The target was holo-[acyl-carrier-protein] synthase from Clostridia, the enzyme that attaches phosphopantetheine to acyl carrier protein. The site lay mainly on its strands, beside one helix.

Target sequence, possibly a single domain: MLIGADILDLERIKIIERKKSILCRLFTPLELESTVKLNYREKIITLGSMLAAKEAVAKALGTGFTDTIGTQDIQIIINENGERKIEFLNTAKSFADELGVTEAHLTIDTENKLVVALVALERGFFI

Starting binder, a 64-residue minibinder: MSELERLAFRVIEQLAKEKNLSLSEKELLFRKFAEFLKKYFGIDFSESDKYFEEQLKKEEEENQ

Co-folded model of the target and the binder:
């Protein structure tokens, strides 16, 4: 079992959101597309939720963000019912497979302008 | 205390140090961890209130 967490201030997301170059560095095209139809408040919460989740995943992997595994390599998927799920891409997928990750649990909550993300990665018997 | 509880405490303390979290931010994180562990693993964080009270007391002593 691997566990990670992150907590961040949504006021910092407002600053990030104003700079397109930073947004494009931190988020995948699919993640940014998921925010297009959102009003400003919902966009800030969604961006903060995805960033906190990415950071929590990187901590659970034991790497944090490096030259090898970056924010673009961990994608947060928003399902039709609003549930958020983790997708490992590129080097992050190879690393998660090497660690034997079989199941991922993600919870994201917003309280008092803070976002909390919690991740648990279950590992298989074969590794 | 279970291994998963020990891991959760370690994660909270590491994050608190890394981000210089306030006491209220630590309390929020601890509460959300307790909910998360119960939801997915059926674990009651039975010593959480005691742990939090001890952390509060230590911080008050350090501010004197």
């Amino acid at each position: 079992m691997l566990i990670g967490a992150d907590i961040l201030d949504l006021e910092r997301i407002k600053i990030i959101e104003r700079k397109k170059s930073i947004l494009c560095r931190l988020f995948t095209p699919l993640e940014l597309e998921s925010t297009v139809k959102l009003n400003y408040r919902e966009k800030i919460i969604t961006l903060g939720s995805m960033l906190a989740a990415k950071e929590a995943v990187a901590k659970a992997l034991g790497t944090g963000f490096t030259d090898t595994i970056g924010t673009q390599d961990i994608q947060i998927i928003i399902n039709e019912n609003g549930e958020r799920k983790i997708e490992f891409l590129n080097t992050a997928k190879s690393f998660a497979d090497e660690l034997g990750v079989t199941e991922a649990h993600l919870t994201i909550d917003t309280e008092n302008k803070l976002v909390v993300a919690l991740v648990a990665l279950e590992r298989g018997f074969f590794i | 205390m279970s291994e998963l509880e020990r891991l959760a405490f370690r994660v909270i303390e590491q994050l608190a140090k890394e981000k210089n979290l306030s006491l209220s931010e630590k309390e929020l994180l601890f509460r959300k961890f307790a909910e998360f562990l119960k939801k997915y693993f059926g674990i009651d964080f039975s010593e959480s209130d005691k742990y939090f009270e001890e952390q509060l007391k230590k911080e008050e002593e350090e501010n004197q």

The binder's first helix ran along target Ile3 to Ile7, and its second crossed the strands spanning target His105 to Ala120. All structures and effects on binding were computed, with none measured. Each candidate was built on the best design so far, called the reference, which began as the starting binder.

The E18Y/L29P/F33N/F36V candidate had far lower predicted affinity than the reference. No reliable pose emerged. Binder Glu18 had paired with target Lys59, Phe33 had covered target Ile3, Ala5 and Leu118, and Phe36 had spanned five target residues. Shrinking both rings while putting proline into the second helix plausibly undermined the interface.

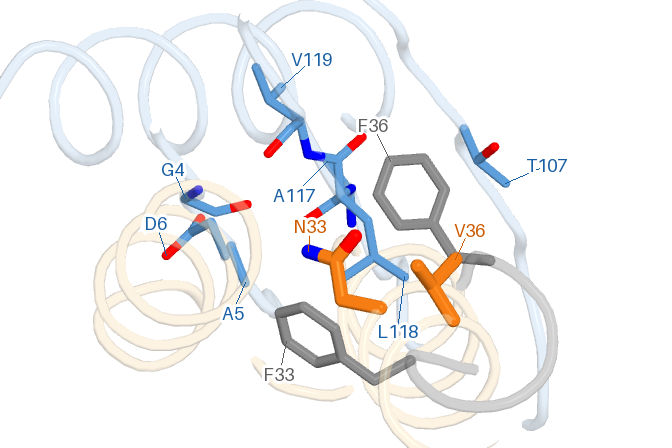
F36V and F33N overlaid on the reference pose near target Ala5, Thr107 and Leu118, with old side chains gray, new ones orange and the target blue. Here and below, any dashes link polar atoms that lie close in one sampled model; the text follows the consensus of the predictions, so the two can differ.

The modelled affinity of L4F/V11F came out behind the reference. Binder Phe4 added target Met1 to its Ile3 contact, and Phe11 reached beyond target Ile3 and Gly4 to Ala5 and Lys59. However, binder Leu7 lost target Ile3, and Leu15 lost target Asp6 and Ile7, suggesting that the rings displaced the first helix.

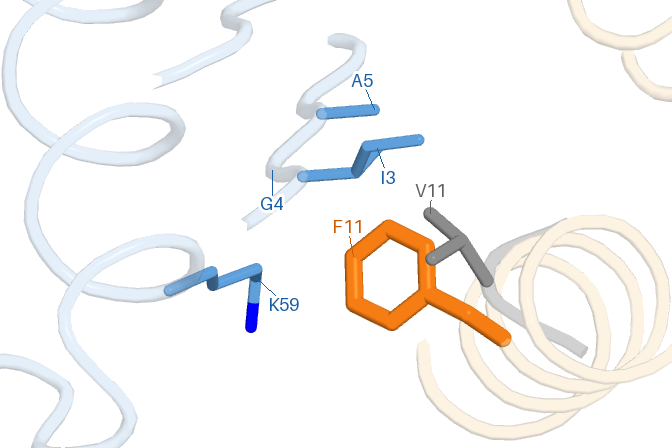
V11F beside target Ile3, Gly4, Ala5 and Lys59.

With L7K/L15F/L28N/K32E, binding was expected to be much poorer. The model found no dependable placement. The three binder leucines had rested on target Ile3, Ala5 to Ile7, and the patch around Val116. Binder Lys32 had paired with target Glu111, which a glutamate would probably repel, though no edit could be blamed alone.

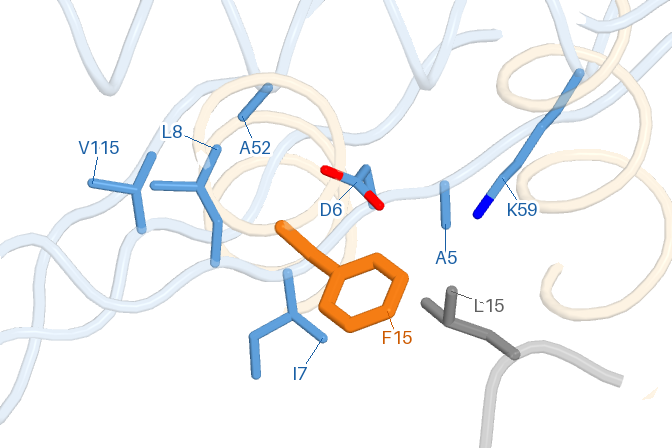
L15F overlaid on the reference pose near target Ala5, Asp6 and Ile7.

L7Q/F33A/Y40H/F45M shifted predicted binding favorably and became the reference. Binder Gln7 kept target Ile3 and added a hydrogen bond to the target's Met1 backbone. Binder His40 stayed against target His105 and hydrogen-bonded to it and Thr107. Binder Ala33 only grazed target Leu118, and position 45 remained off the interface. The new polar contacts may have outweighed the lost Phe33 packing.

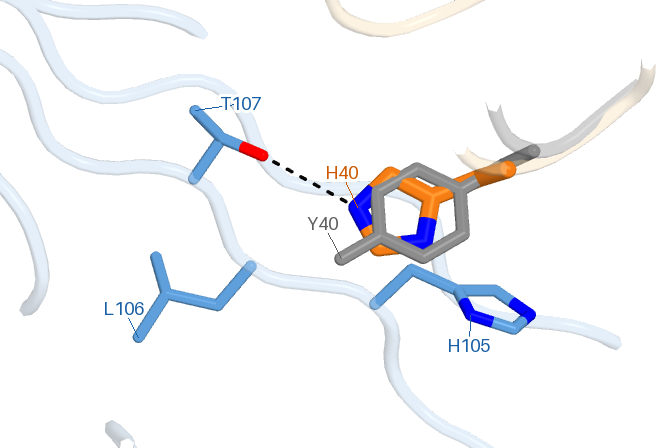
Y40H beside target His105, Leu106 and Thr107.

The V11S/L21F candidate was predicted to bind far less strongly than the reference. Its pose was uncertain. Binder Val11 had covered target Ile3, Gly4 and Ala5, and loop residue Leu21 had touched target Ile7. A hydroxyl on that nonpolar stretch, a crowded loop, or both could have been responsible.

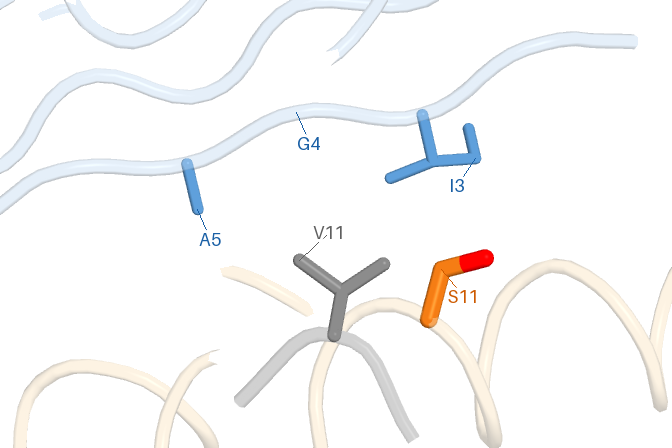
V11S beside target Ile3, Gly4 and Ala5.

Carrying E18Y/L28Y, the binder greatly underperformed the reference in modelled binding. Binder Tyr18 lost the salt bridge to target Lys59. Tyr28 kept the leucine's contacts and added hydrogen bonds to target Asp109 and the Asp109 and Glu111 backbone, while binder Lys32 switched from target Glu111 to Asp109. Binder Val11 and Glu25 also lost packing, so the new bonds may have come at the expense of fit.

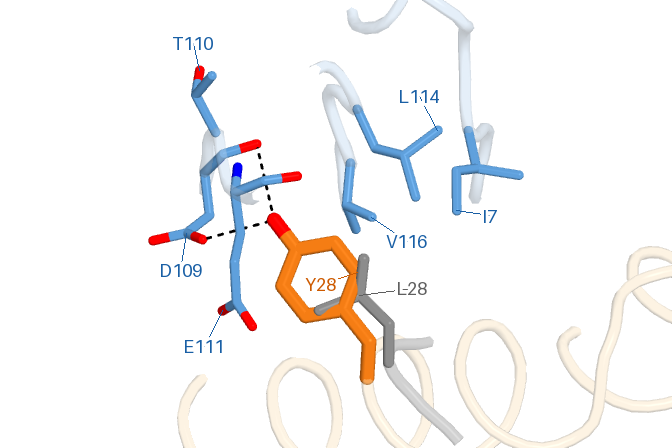
L28Y near target Asp109, Glu111, Leu114 and Val116.

A8V/L29M had higher predicted affinity than the reference and replaced it. Binder Val8 packed against target Ile3, which alanine had only brushed. Binder Met29 touched target Ile7 and Val116, as leucine had. Fuller nonpolar coverage was a plausible explanation, although the two edits were not separated.

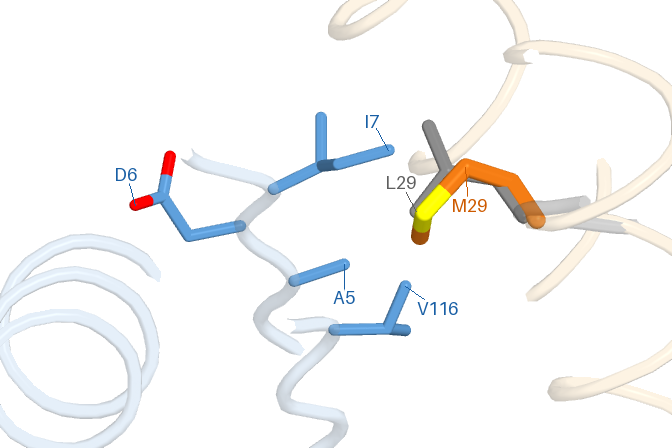
L29M near target Ile7 and Val116.

The computed affinity of Q14E/N20K came out about even, and the reference stayed. Neither binder position touched the target consistently before or after, so the new charges apparently had no partners there.

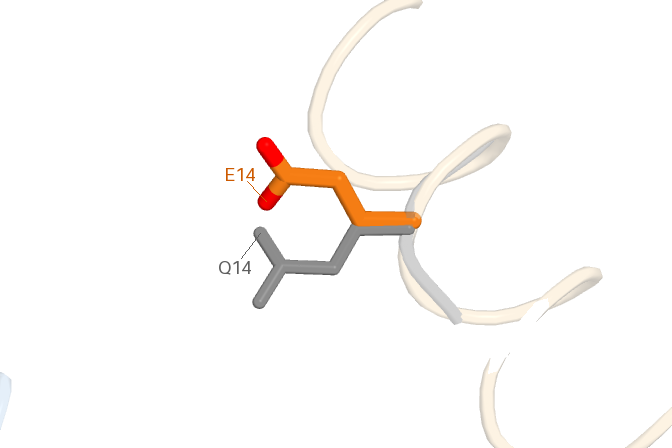
Q14E, with no target residue close enough to draw.

With E5A/N63S, binding was expected to be comparable, and the edits were not kept. Both binder positions, in the first and third helices, remained clear of the target.

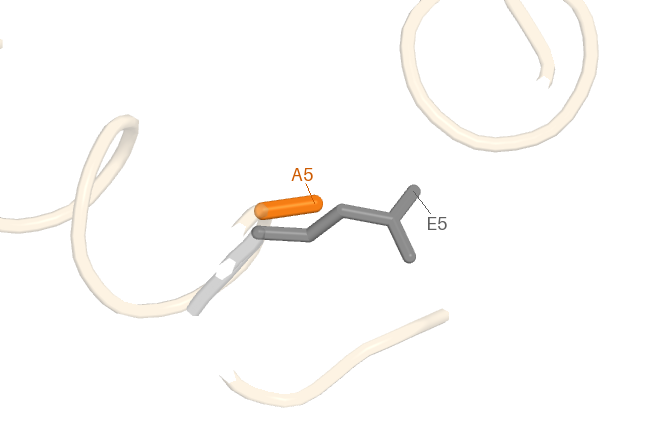
E5A, with no target residue within drawing range.

E18D/K19R left predicted binding about where it was and was not retained. Binder Glu18 by then only skimmed target Lys59, so the shorter aspartate lost little. Binder Arg19 preserved lysine's salt bridge to target Asp6 and hydrogen bond to the Ile7 backbone, but sat near positively charged target Arg12 and Lys59. Either long cation seemed to serve.

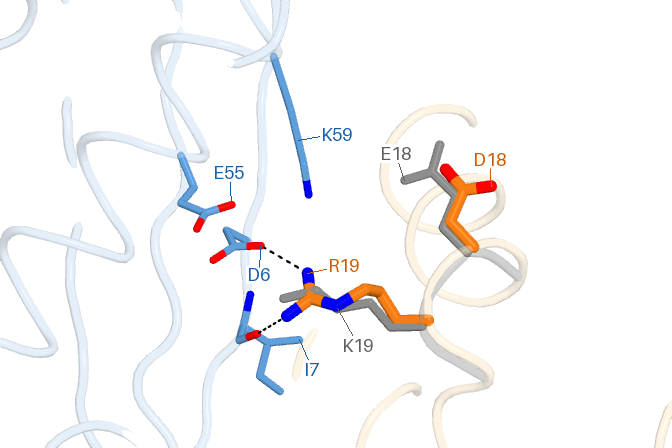
K19R and E18D near target Asp6, Ile7 and Lys59.

E18A/K19V/E35P/F36L was modelled to bind much less strongly than the reference. No convincing complex formed. Binder Glu18 had contributed little contact, but valine could not reproduce Lys19's polar bonds. Proline removed the charge near target Asp109 while probably distorting the second helix, just where leucine replaced the broad Phe36 ring.

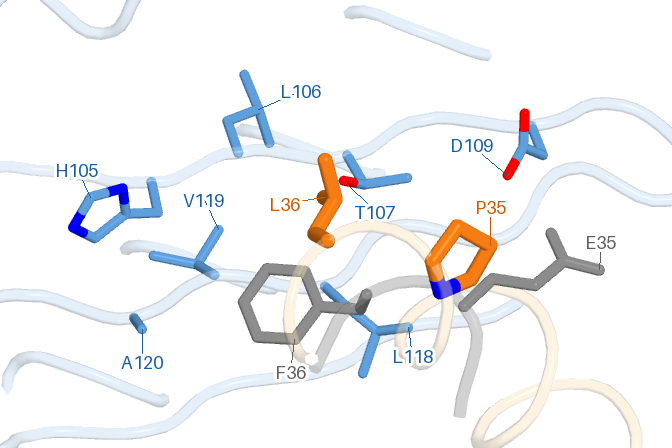
F36L and E35P overlaid on the reference pose near target Thr107, Asp109 and Leu118.

The binder bearing Q7R/L28W/M29Q/H40A fell far short of the reference in predicted binding. It could not be placed with confidence. The edits replaced the binder's hydrogen-bonding partners for target Met1 and Thr107, and put a bulky ring and a polar amide where Leu28 and Met29 had covered target Val116. Any of these could have mattered.

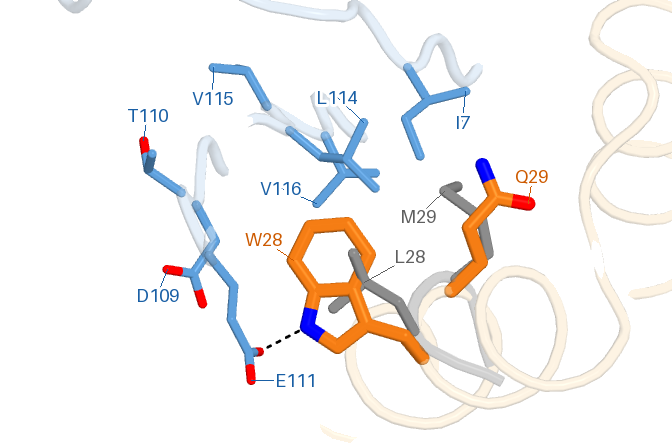
L28W and M29Q near target Ile7, Leu114 and Val116.

Predicted affinity was higher for E25N/E53L, which became the reference. Binder Asn25 lay against target Ile7 just as glutamate had, and position 53 in the third helix stayed off the target. The contacts did not explain the gain, though a neutral residue might better suit a nonpolar neighbor.

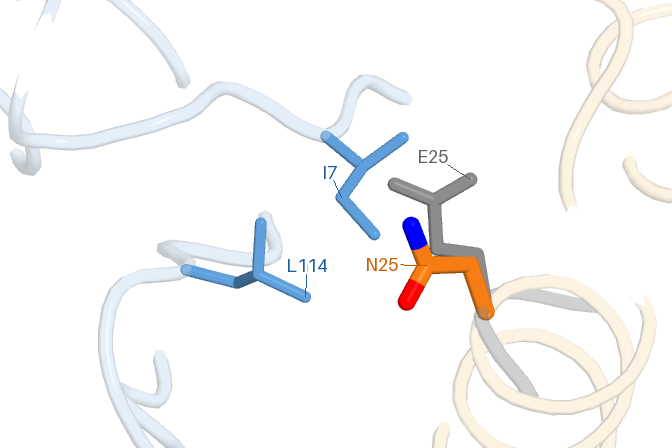
E25N beside target Ile7 and Leu114.

The modelled affinity of M29L/K50P came out behind the reference. Binder Leu29 kept target Val116 but missed Ile7, with which binder Lys19 and Asn25 also lost contacts. Leucine had reached Ile7 in an earlier design, so the proline in the third helix, although away from the target, may have contributed by disturbing the fold.

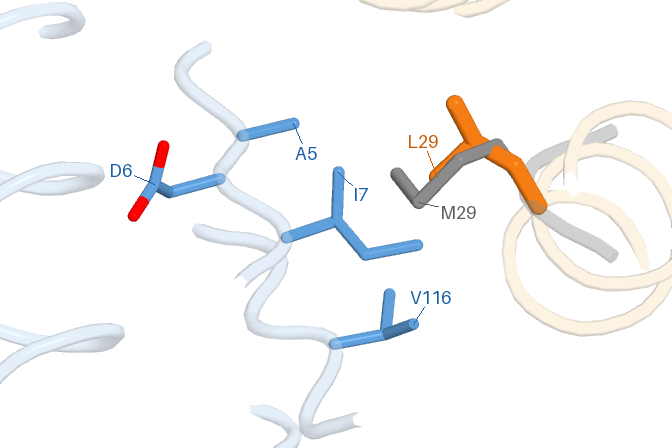
M29L near target Ile7 and Val116.

With L4A/F36L, binding was expected to be far poorer. Binder Ala4 kept target Met1 but lost Ile3. Leu36 retained four of the ring's partners but lost target His105, and binder His40 no longer bonded to target Thr107. The ring may have supported its neighbors as well as covering the strands, though its loss was not tested alone.

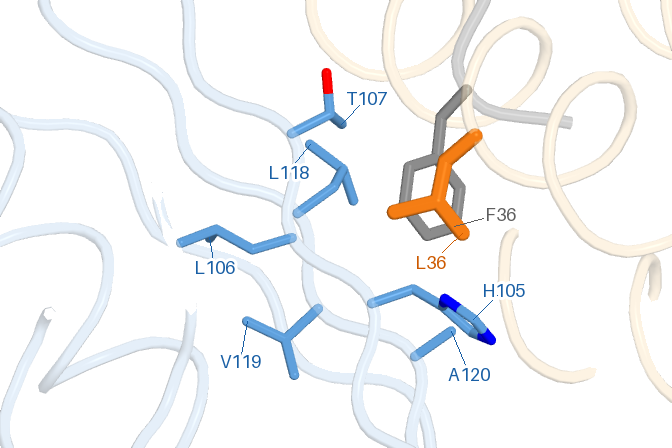
F36L over target His105, Thr107 and Leu118 to Ala120.

V11A/Q55R left computed binding essentially unchanged and was not adopted. Binder Ala11 held target Ile3 but lost Gly4, and position 55 made no lasting contact. Binder Glu18 paired with target Lys59 again, and His40 bonded to the target's Leu106 backbone, perhaps compensating. A small nonpolar residue seemed adequate at position 11.

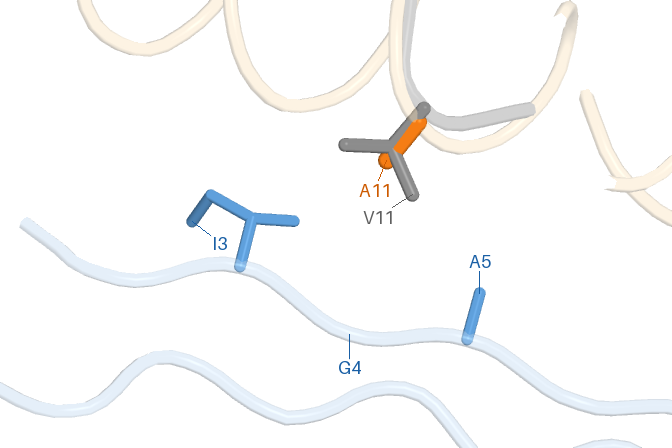
V11A beside target Ile3, Gly4 and Ala5.

L4T/K26R was predicted to bind about as strongly as the reference, which was kept. Binder Thr4 only brushed target Met1, where leucine had covered Met1 and Ile3, and position 26 stayed clear. That packing appeared dispensable, which pointed toward F36L as the likelier cause of the L4A/F36L loss.

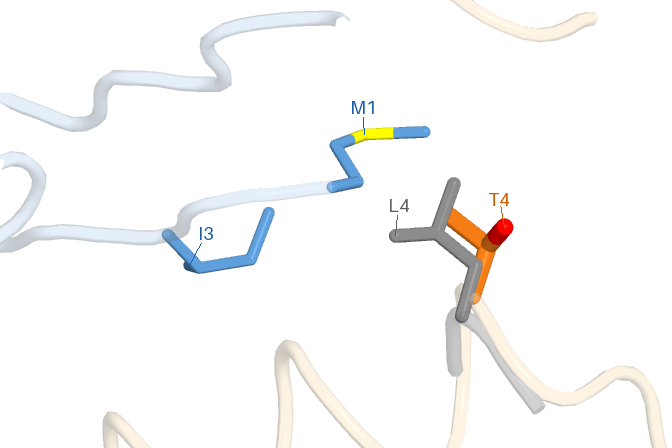
L4T beside target Met1 and Ile3.

With V8I/K32H/H40L/F41K, the binder underperformed the reference in modelled binding. Binder Ile8 still touched target Ile3. His32 traded salt bridges to target Asp109 and Glu111 for hydrogen bonds, and Leu40 gained target Ala120 but lost the Thr107 bond. Lys41 abandoned the phenylalanine's packing on target Met1, His105 and Ala120. Weaker charge pairing and lost nonpolar coverage were both plausible causes.

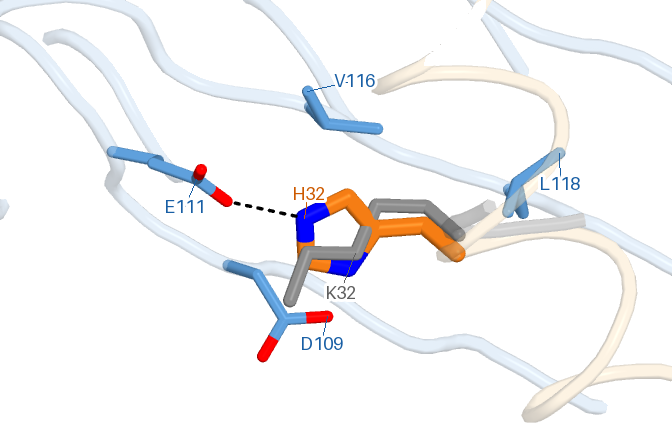
K32H near target Asp109, Glu111 and Val116.

E18S/E35G had much lower predicted affinity than the reference. Binder Ser18 gave up only a marginal contact with target Lys59, and Gly35 removed a like charge near target Asp109, but binder Arg31 lost its salt bridge to target Glu111. These changes hardly accounted for so large a drop, and glycine may have loosened the second helix.

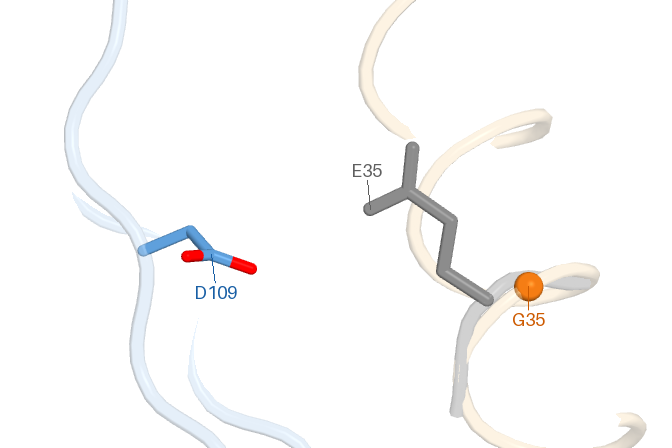
E35G near target Asp109.

The best design overall was the E25N/E53L candidate, carrying L7Q/A8V/E25N/L29M/F33A/Y40H/F45M/E53L relative to the start. It had a confidently modelled interface and far better predicted binding than the starting binder.

Final sequence: MSELERQVFRVIEQLAKEKNLSLSNKELMFRKAAEFLKKHFGIDMSESDKYFLEQLKKEEEENQ

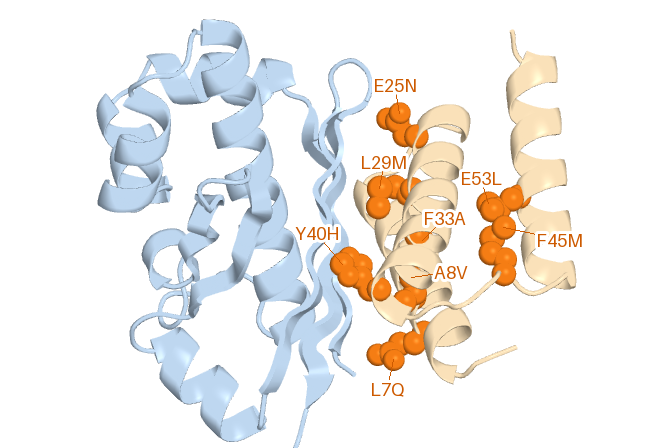
The final complex, with the target pale blue, the binder pale orange and side chains differing from the start as orange spheres.

The predictions favored nonpolar coverage of the target's strands, bordered by matched polar contacts, although the edits always came in groups. Along target Ile3 to Asp6, this meant modest nonpolar side chains at binder positions 8, 11 and 15. Binder Leu21, Leu28 and Met29, joined by neutral Asn25, covered the patch around target Ile7 and Val116. Aromatic rings at binder positions 36 and 41 covered the region around target His105 and Ala120, while alanine sufficed at 33.

At the edges, the favored design used Gln7 for the target's Met1 backbone and His40 for target Thr107. It placed a long cation at binder position 19 for target Asp6, with Arg31 and Lys32 facing the target's acidic Asp109 and Glu111. Candidates fared worse in the models when they put large rings at binder positions 11, 15, 21 or 28, shrank Phe36, removed the positive charge at 19 or 32, or introduced proline or glycine into a helix.